# Substitutions at a nanobody interface with AseR

The target is AseR, a helix-turn-helix transcriptional repressor from Alteromonadales. The site considered here is largely helical and combines acidic, basic and aliphatic side chains.

Target sequence: MTSQLTPIGLFKSLSDPIRLSIVMLLIAEKELCVCEFTEALDEIQPKISRNLALLKTAGLVVNRRQGQWIYYSINTQLPSWAKTVLSETYNGNKALVAGPLAKLNLVGKNEDRPQILCCGSTK

Starting nanobody (VHH) sequence: QLQLVESGGGLVQAGGSLRLSCTASGSVEAWGWFRQGPGKEREFVAYIRIKDSRTYYADSVKGRFTISRDNAKNTLYLQMNSLKSEDTAVYYCAAIGGGPPDAEVVWGKGTRVTVSS

A model of the two together, with the target as the first chain:
Amino acid sequence: MTSQLTPIGLFKSLSDPIRLSIVMLLIAEKELCVCEFTEALDEIQPKISRNLALLKTAGLVVNRRQGQWIYYSINTQLPSWAKTVLSETYNGNKALVAGPLAKLNLVGKNEDRPQILCCGSTK
Amino acid sequence: QLQLVESGGGLVQAGGSLRLSCTASGSVEAWGWFRQGPGKEREFVAYIRIKDSRTYYADSVKGRFTISRDNAKNTLYLQMNSLKSEDTAVYYCAAIGGGPPDAEVVWGKGTRVTVSS
Repeated sequence: MTSQLTPIGLFKSLSDPIRLSIVMLLIAEKELCVCEFTEALDEIQPKISRNLALLKTAGLVVNRRQGQWIYYSINTQLPSWAKTVLSETYNGNKALVAGPLAKLNLVGKNEDRPQILCCGSTK
Repeated sequence: QLQLVESGGGLVQAGGSLRLSCTASGSVEAWGWFRQGPGKEREFVAYIRIKDSRTYYADSVKGRFTISRDNAKNTLYLQMNSLKSEDTAVYYCAAIGGGPPDAEVVWGKGTRVTVSS
């Protein structure tokens, strides 16, 4: 598959509150699993998964499997102009994810959170 | 500034129970319990989401500890049953204080729990 990220493609992907928040969280935390997004953003898993798929199709995020967890991160192959747009958007708008990040920090370190959030809940 | 005050720590025999309390001076969005054992890093114990009271527990305490809250008293509880020596730690209350952009985790000073064999 050959996909070239365009400025319009980037900005269309970011023009949604959930997709923007996902990307900003990944800038701040490096990588996260679906359960972390659902807790941080207070959204249902199908909606988070759909938006992650859209971001992946657009080339903005990648995933990897490690054990039983799938982690998402920003695509390191993005052109430098796109990386700069993402980082400057985060640096100038940290308030967008301050609450979500605080929630994740209440659960602990990144490596422990998937076990707690996906397996440790009462249901 | 949001302030958290823990109480209820003490010395207890293995198999025993304790209830910890944490009173907040203002509104909290979410809060929970952590602990730090001797020579160890601070670790997650339990978390309760205010919106729907959904609870989460570390595997090491699941089935033995219960987190709950009393909205009228603005107080978080941790009921600790079937205590083991490995539960010996300083227990910290933590909560989200402030709103955007200043939302951050606020910590109490901790309450010591010692479980004797």

Numbering is sequential along each chain and follows no antibody scheme. On the target, the site comprises E39 and D42, the stretch from A98 to G108, and a segment from Q115 to G120. All structures and outcomes are computed rather than measured, with effects on binding inferred from predicted complexes. Each design is made from, and compared with, the running best, initially the starting nanobody.

## Binder position 56 and the rim of the interface

The first design is Y56T+A95F. Binder Y56 hydrogen-bonds to target E39 and rests against L117 and S121, while binder A95 only grazes target L106. The modelled interface deteriorates. No reliable pose emerges, so loss of the tyrosine's contacts is only a possible cause.

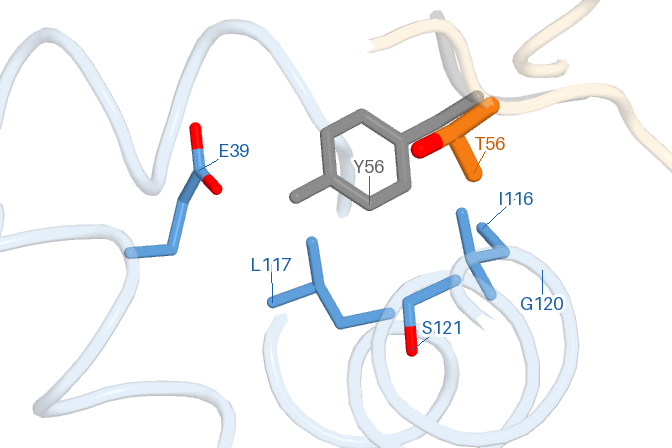
Y56T beside target E39, I116, L117, G120 and S121, with the old side chain gray, the new one orange and target residues blue. Dashes in these pictures mark polar contacts in a single prediction; a bond that most other predictions lack is treated as absent in the text.

Y56S+P101I replaces the same tyrosine along with binder P101, which lies against target A95. The calculation disfavors this design and cannot place it with confidence. Serine, like threonine, may be too short to stand in for the ring, although the proline substitution could also contribute.

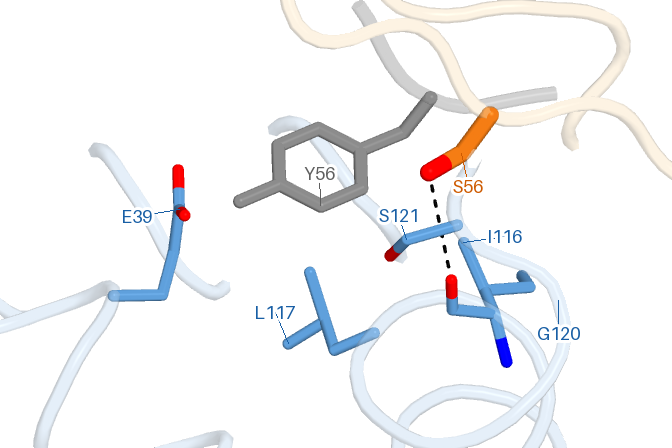
Y56S with target E39, I116, L117, G120 and S121.

In R54A+V105I, the outgoing arginine hydrogen-bonds to target S121 and the valine contacts target A102 and L106. The modelled interface improves, and this design becomes the running best. Binder A54 has no steady partner, I105 meets target N105 and L106, and binder A103 loses its packing against target A98. The larger isoleucine may fit the helix surface better, but neither substitution is tested alone.

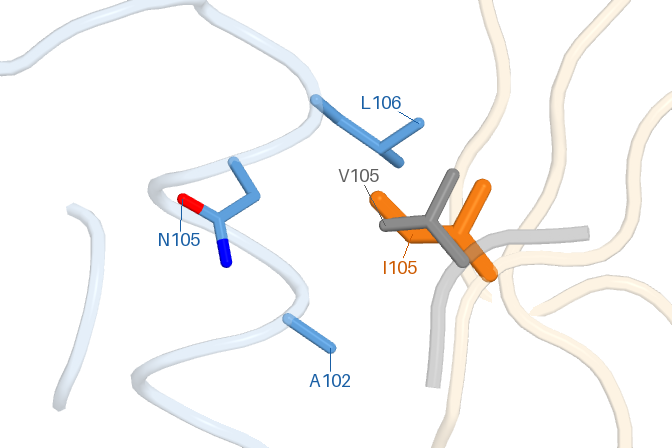
V105I with target A102, N105 and L106.

## The surface around target L106 and E39

Y47I+A103I alters binder Y47, which hydrogen-bonds to target E39 and lies against E39, L106 and V107, and binder A103, which skims target A98, G99 and A102. A much weaker binder is expected. The pose is uncertain, but isoleucine plausibly lacks the flat, partly polar shape that suits this mixed surface.

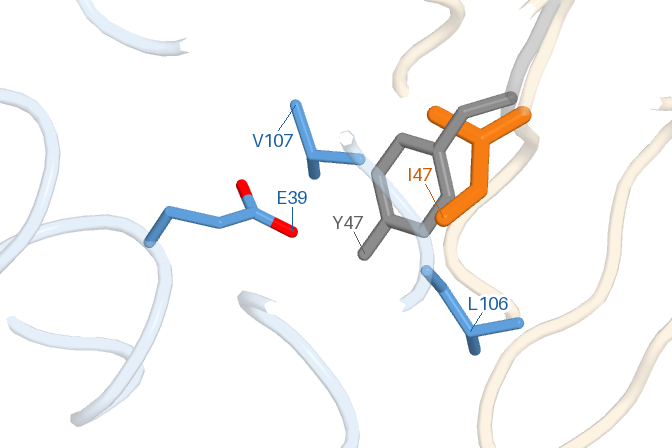
Y47I with target E39, L106 and V107.

Y47S+A103P replaces the same two residues, with the same prior contacts. The calculation strongly disfavors it and gives no dependable pose. Serine keeps a hydroxyl without the ring's reach, and proline may constrain the binder's loop; either could be responsible.

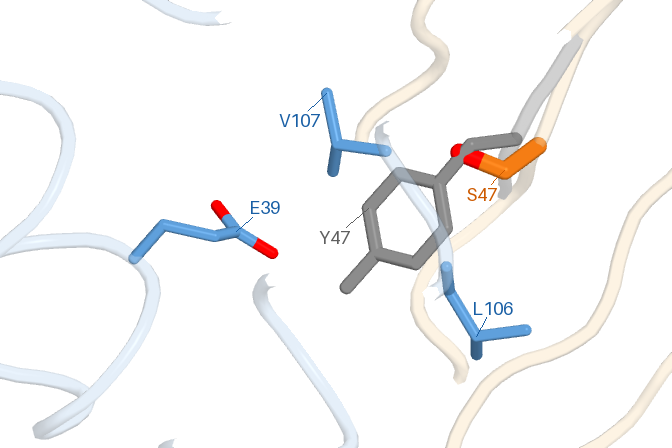
Y47S, laid onto the earlier design's pose, with target E39, L106 and V107.

In the running best, binder Y56 contacts target I116 and L117, and binder I96 sits against target A102, K103 and L106. With Y56R+I96Q, the modelled interface deteriorates sharply. No trustworthy contacts can be read, though added polarity probably suits neither packing site.

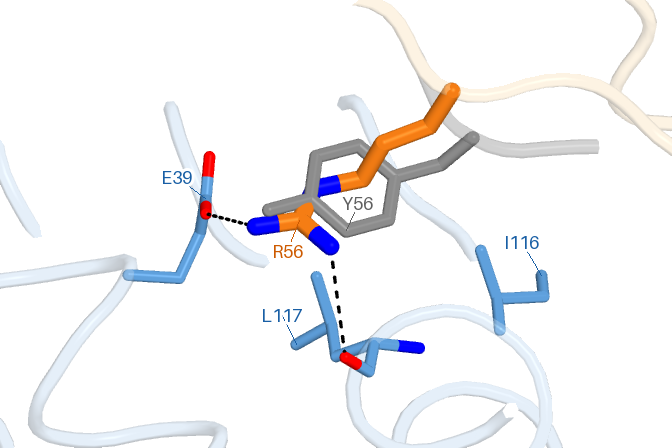
Y56R with target E39, I116 and L117.

W31F+I96F+I105Q changes three binder neighbors of target L106: W31 brushes it, I96 also contacts target A102 and K103, and I105 also contacts target N105. The design is predicted to bind much more weakly, and its placement is unresolved. A rigid ring at 96 or an amide at 105 might disturb the aliphatic packing.

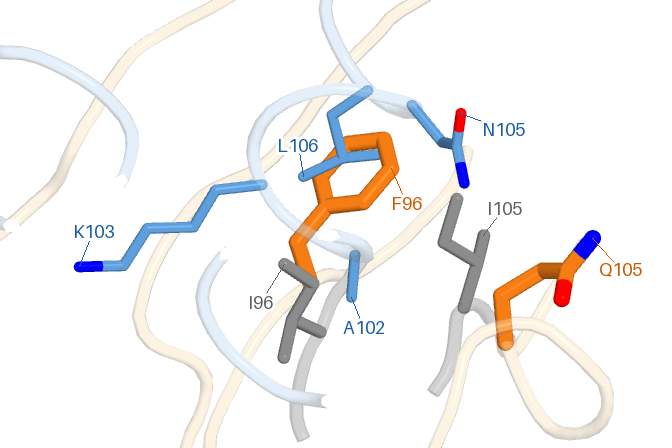
I96F and I105Q, laid onto the earlier design's pose, with target A102, K103, N105 and L106.

A30R+Y47H+I96L involves binder A30, in marginal contact with target L106, together with Y47, which spans target E39, L106 and V107, and I96, on target A102, K103 and L106. The calculation favors this design, and all three substitutions pass into the running best. R30 forms salt bridges with target E39 and D42, hydrogen-bonds to the E39 backbone, and lies along K103 and L106, despite the lysine's like charge. H47 retains target L106 and V107 but not E39, while L96 retains A102 and K103. Arginine's reach to the acidic pair is a likely source of the gain, although its contribution is not isolated.

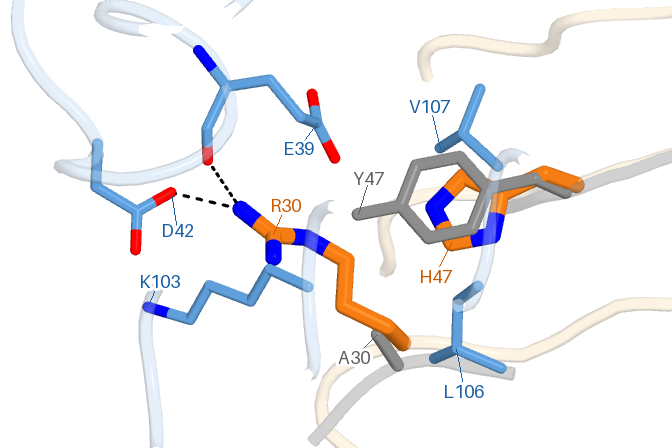
Y47H and A30R with target E39, D42, K103, L106 and V107.

R30Q+L96Y exchanges that bridging arginine and the leucine resting on target A102 and K103. The modelled interface deteriorates greatly. Q30 contacts only target K103, Y96 covers G99, A102 and K103, and binder K51 gains contact with target D42. The new packing apparently cannot make up for the lost salt bridges, though the bulk of tyrosine may carry its own cost.

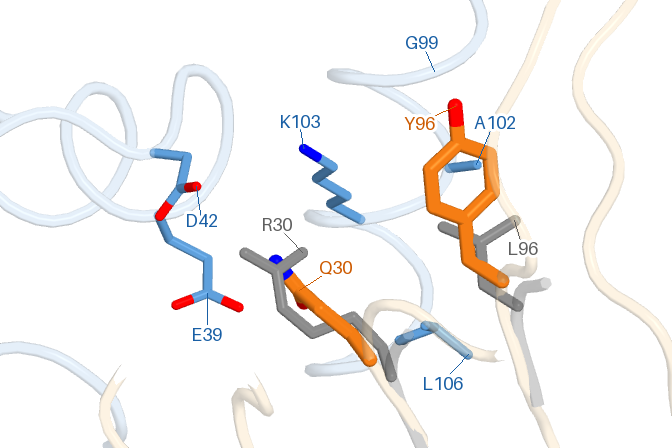
R30Q and L96Y with target E39, D42, G99, A102, K103 and L106.

H47R+A103Q replaces the histidine against target L106 and V107 and the alanine at the fringe of target A98, G99 and A102. A far weaker binder is expected, with no well-defined pose. A flexible, charged arginine may cover the aliphatic pair less well than a ring does.

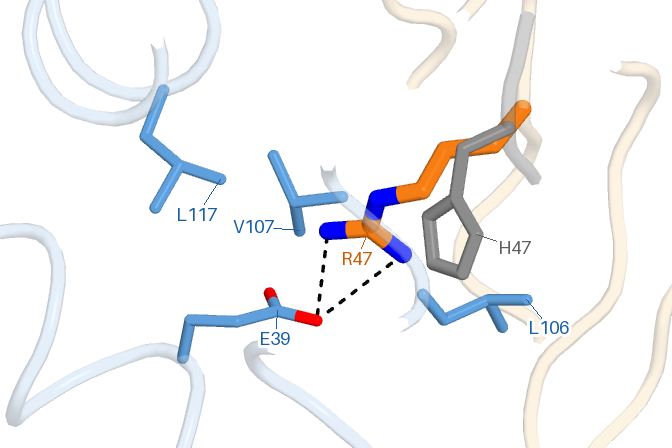
H47R with target E39, L106, V107 and L117.

## The charged patch and the target's C-terminal segment

R30N+Y56D changes the arginine paired with target E39 and D42 and the tyrosine now lying on target I116, L117 and S121. It is heavily disfavored by the calculation. The contacts are uncertain, but asparagine cannot form salt bridges, and aspartate would bring charge to a hydrophobic patch.

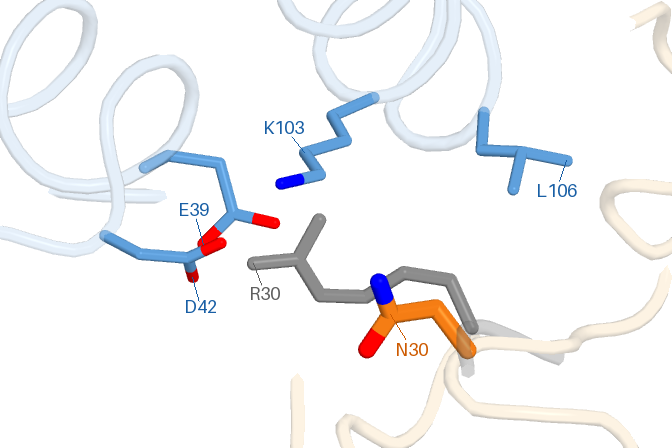
R30N, laid onto the earlier design's pose, with target E39, D42, K103 and L106.

E29H+Y56N replaces that tyrosine and binder E29, which forms a salt bridge with target K103 while lying near the like-charged D42. The modelled interface deteriorates. H29 makes no persistent contact and N56 keeps only target I116, suggesting a cost from lost charge pairing, reduced packing or both.

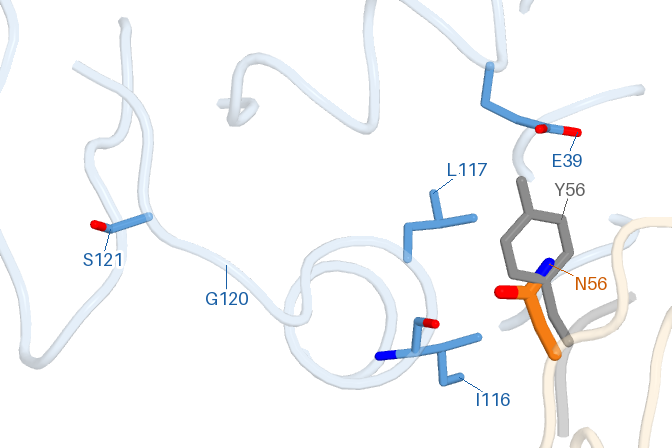
Y56N with target E39, I116, L117, G120 and S121.

In E29L+S53T+A95Y, the glutamate paired with target K103 changes alongside binder S53 and A95, which lightly touch target K123 and L106, respectively. Predicted binding is much weaker. Without a reliable pose, removal of the charge and crowding by tyrosine remain conjectures.

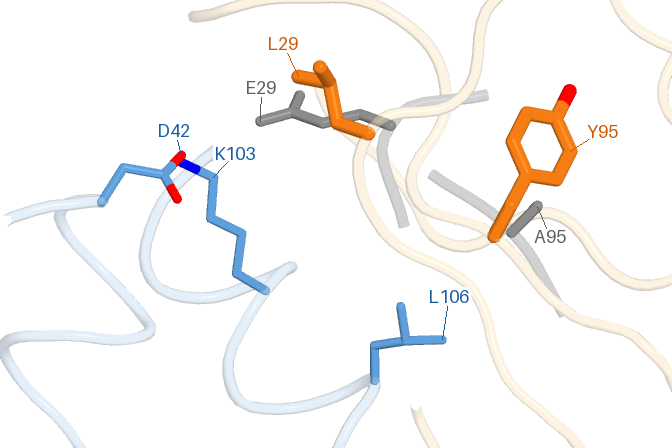
E29L and A95Y with target D42, K103 and L106.

E29A+T55A+A95Y again alters the binder residues facing target K103 and L106, this time with T55, which hydrogen-bonds to target T122. The calculation strongly disfavors it and leaves the pose unsettled. This design and the previous one both remove E29 and introduce Y95, so those effects cannot be separated.

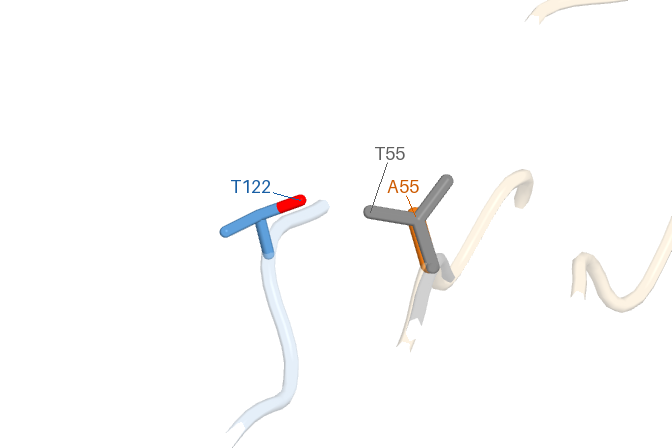
T55A with target T122.

R30M+D52G+Y56F replaces the arginine at the target's acidic pair, an aspartate grazing target K123, and the tyrosine on target I116, L117 and S121. The modelled interface deteriorates severely. M30 and G52 have no stable partners, and F56 contacts target L117 and G120. Binder W31 gains a hydrogen bond to target E39 and contact with V107, and binder R49 reaches target T38. However, binder H47 leaves target L106 and V107, and binder E41 loses its salt bridge to target K109. Such scattered changes suggest that the binder shifts, perhaps because R30 no longer anchors it.

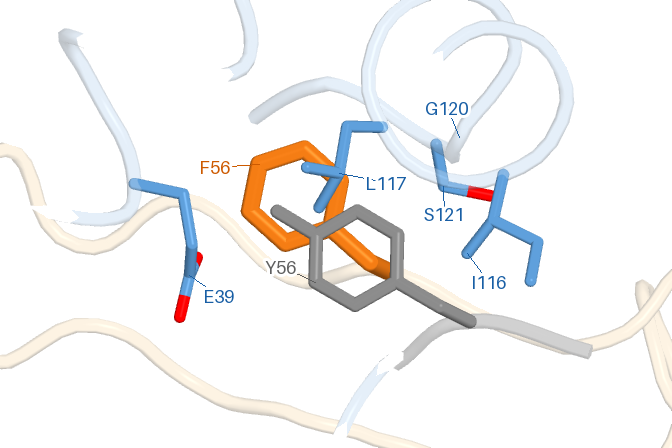
Y56F with target E39, I116, L117, G120 and S121.

E29Y+S53Q exchanges the salt-bridge partner of target K103 and the serine just within reach of target K123. The design is expected to be a much weaker binder and has no dependable pose. Loss of the negative charge is a plausible cause, consistent with the other substitutions at binder position 29.

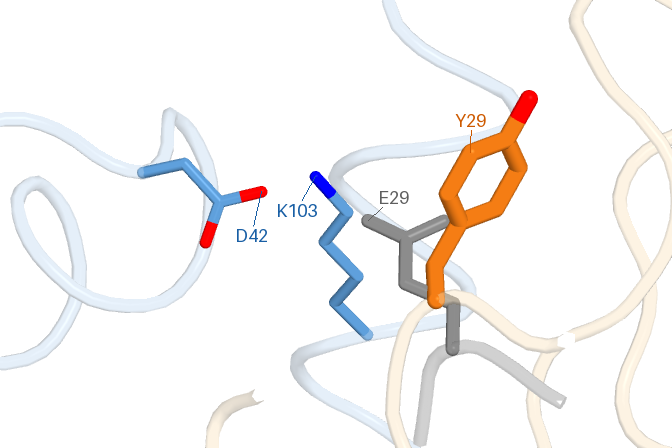
E29Y with target D42 and K103.

## Target E39 and the helix surface at A98

R49H+A103V changes binder R49, which forms a salt bridge with target E39, and binder A103, which only skims target A98, G99 and A102. The modelled interface improves, making this the running best. H49 hydrogen-bonds to and rests against target E39, while V103 settles onto A98 and G99. Valine may fill the space above these small residues, and histidine may suffice where binder R30 already offers E39 a positive charge. Their separate contributions are unknown.

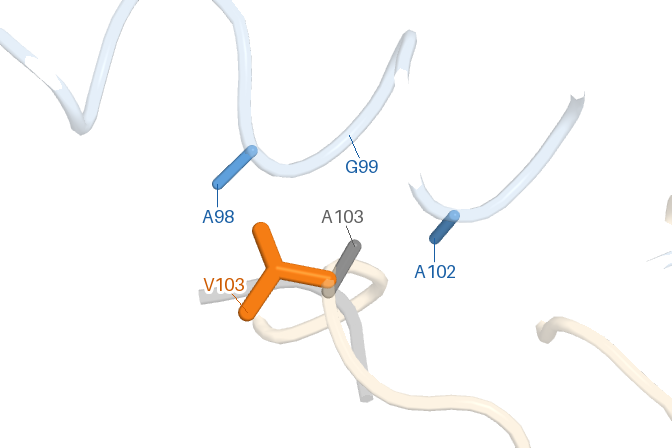
A103V with target A98, G99 and A102.

## The interface as a whole

The overall best design carries A30R+Y47H+R49H+R54A+I96L+A103V+V105I. The calculation favors it over the start by a wide margin, although its predicted interface is only moderately confident.

Final sequence: QLQLVESGGGLVQAGGSLRLSCTASGSVERWGWFRQGPGKEREFVAHIHIKDSATYYADSVKGRFTISRDNAKNTLYLQMNSLKSEDTAVYYCAALGGGPPDVEIVWGKGTRVTVSS

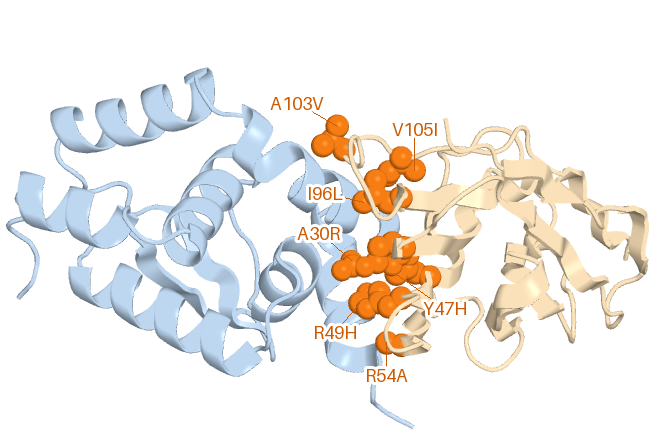
The final complex, with the target pale blue, the binder pale orange and side chains that differ from the start as orange spheres.

The predictions favor a binder that covers the target's aliphatic surfaces. Rings at binder F34, F44 and H47 gather around target L106 and V107, and Y56 lies on target I116 and L117. Moderately sized aliphatic residues, L96, V103 and I105, follow the target helix from A98 to L106. Beside them, the favored polar arrangement has binder R30 bridging target E39 and D42, H49 hydrogen-bonding to E39, and E29 pairing with target K103.

Because substitutions come in groups, advice on single positions is inferred. The calculation disfavors designs that replace binder E29, R30 or Y56, remove the ring at 47, put bulky aromatics at 95 or 96, or introduce glutamine at 96, 103 or 105.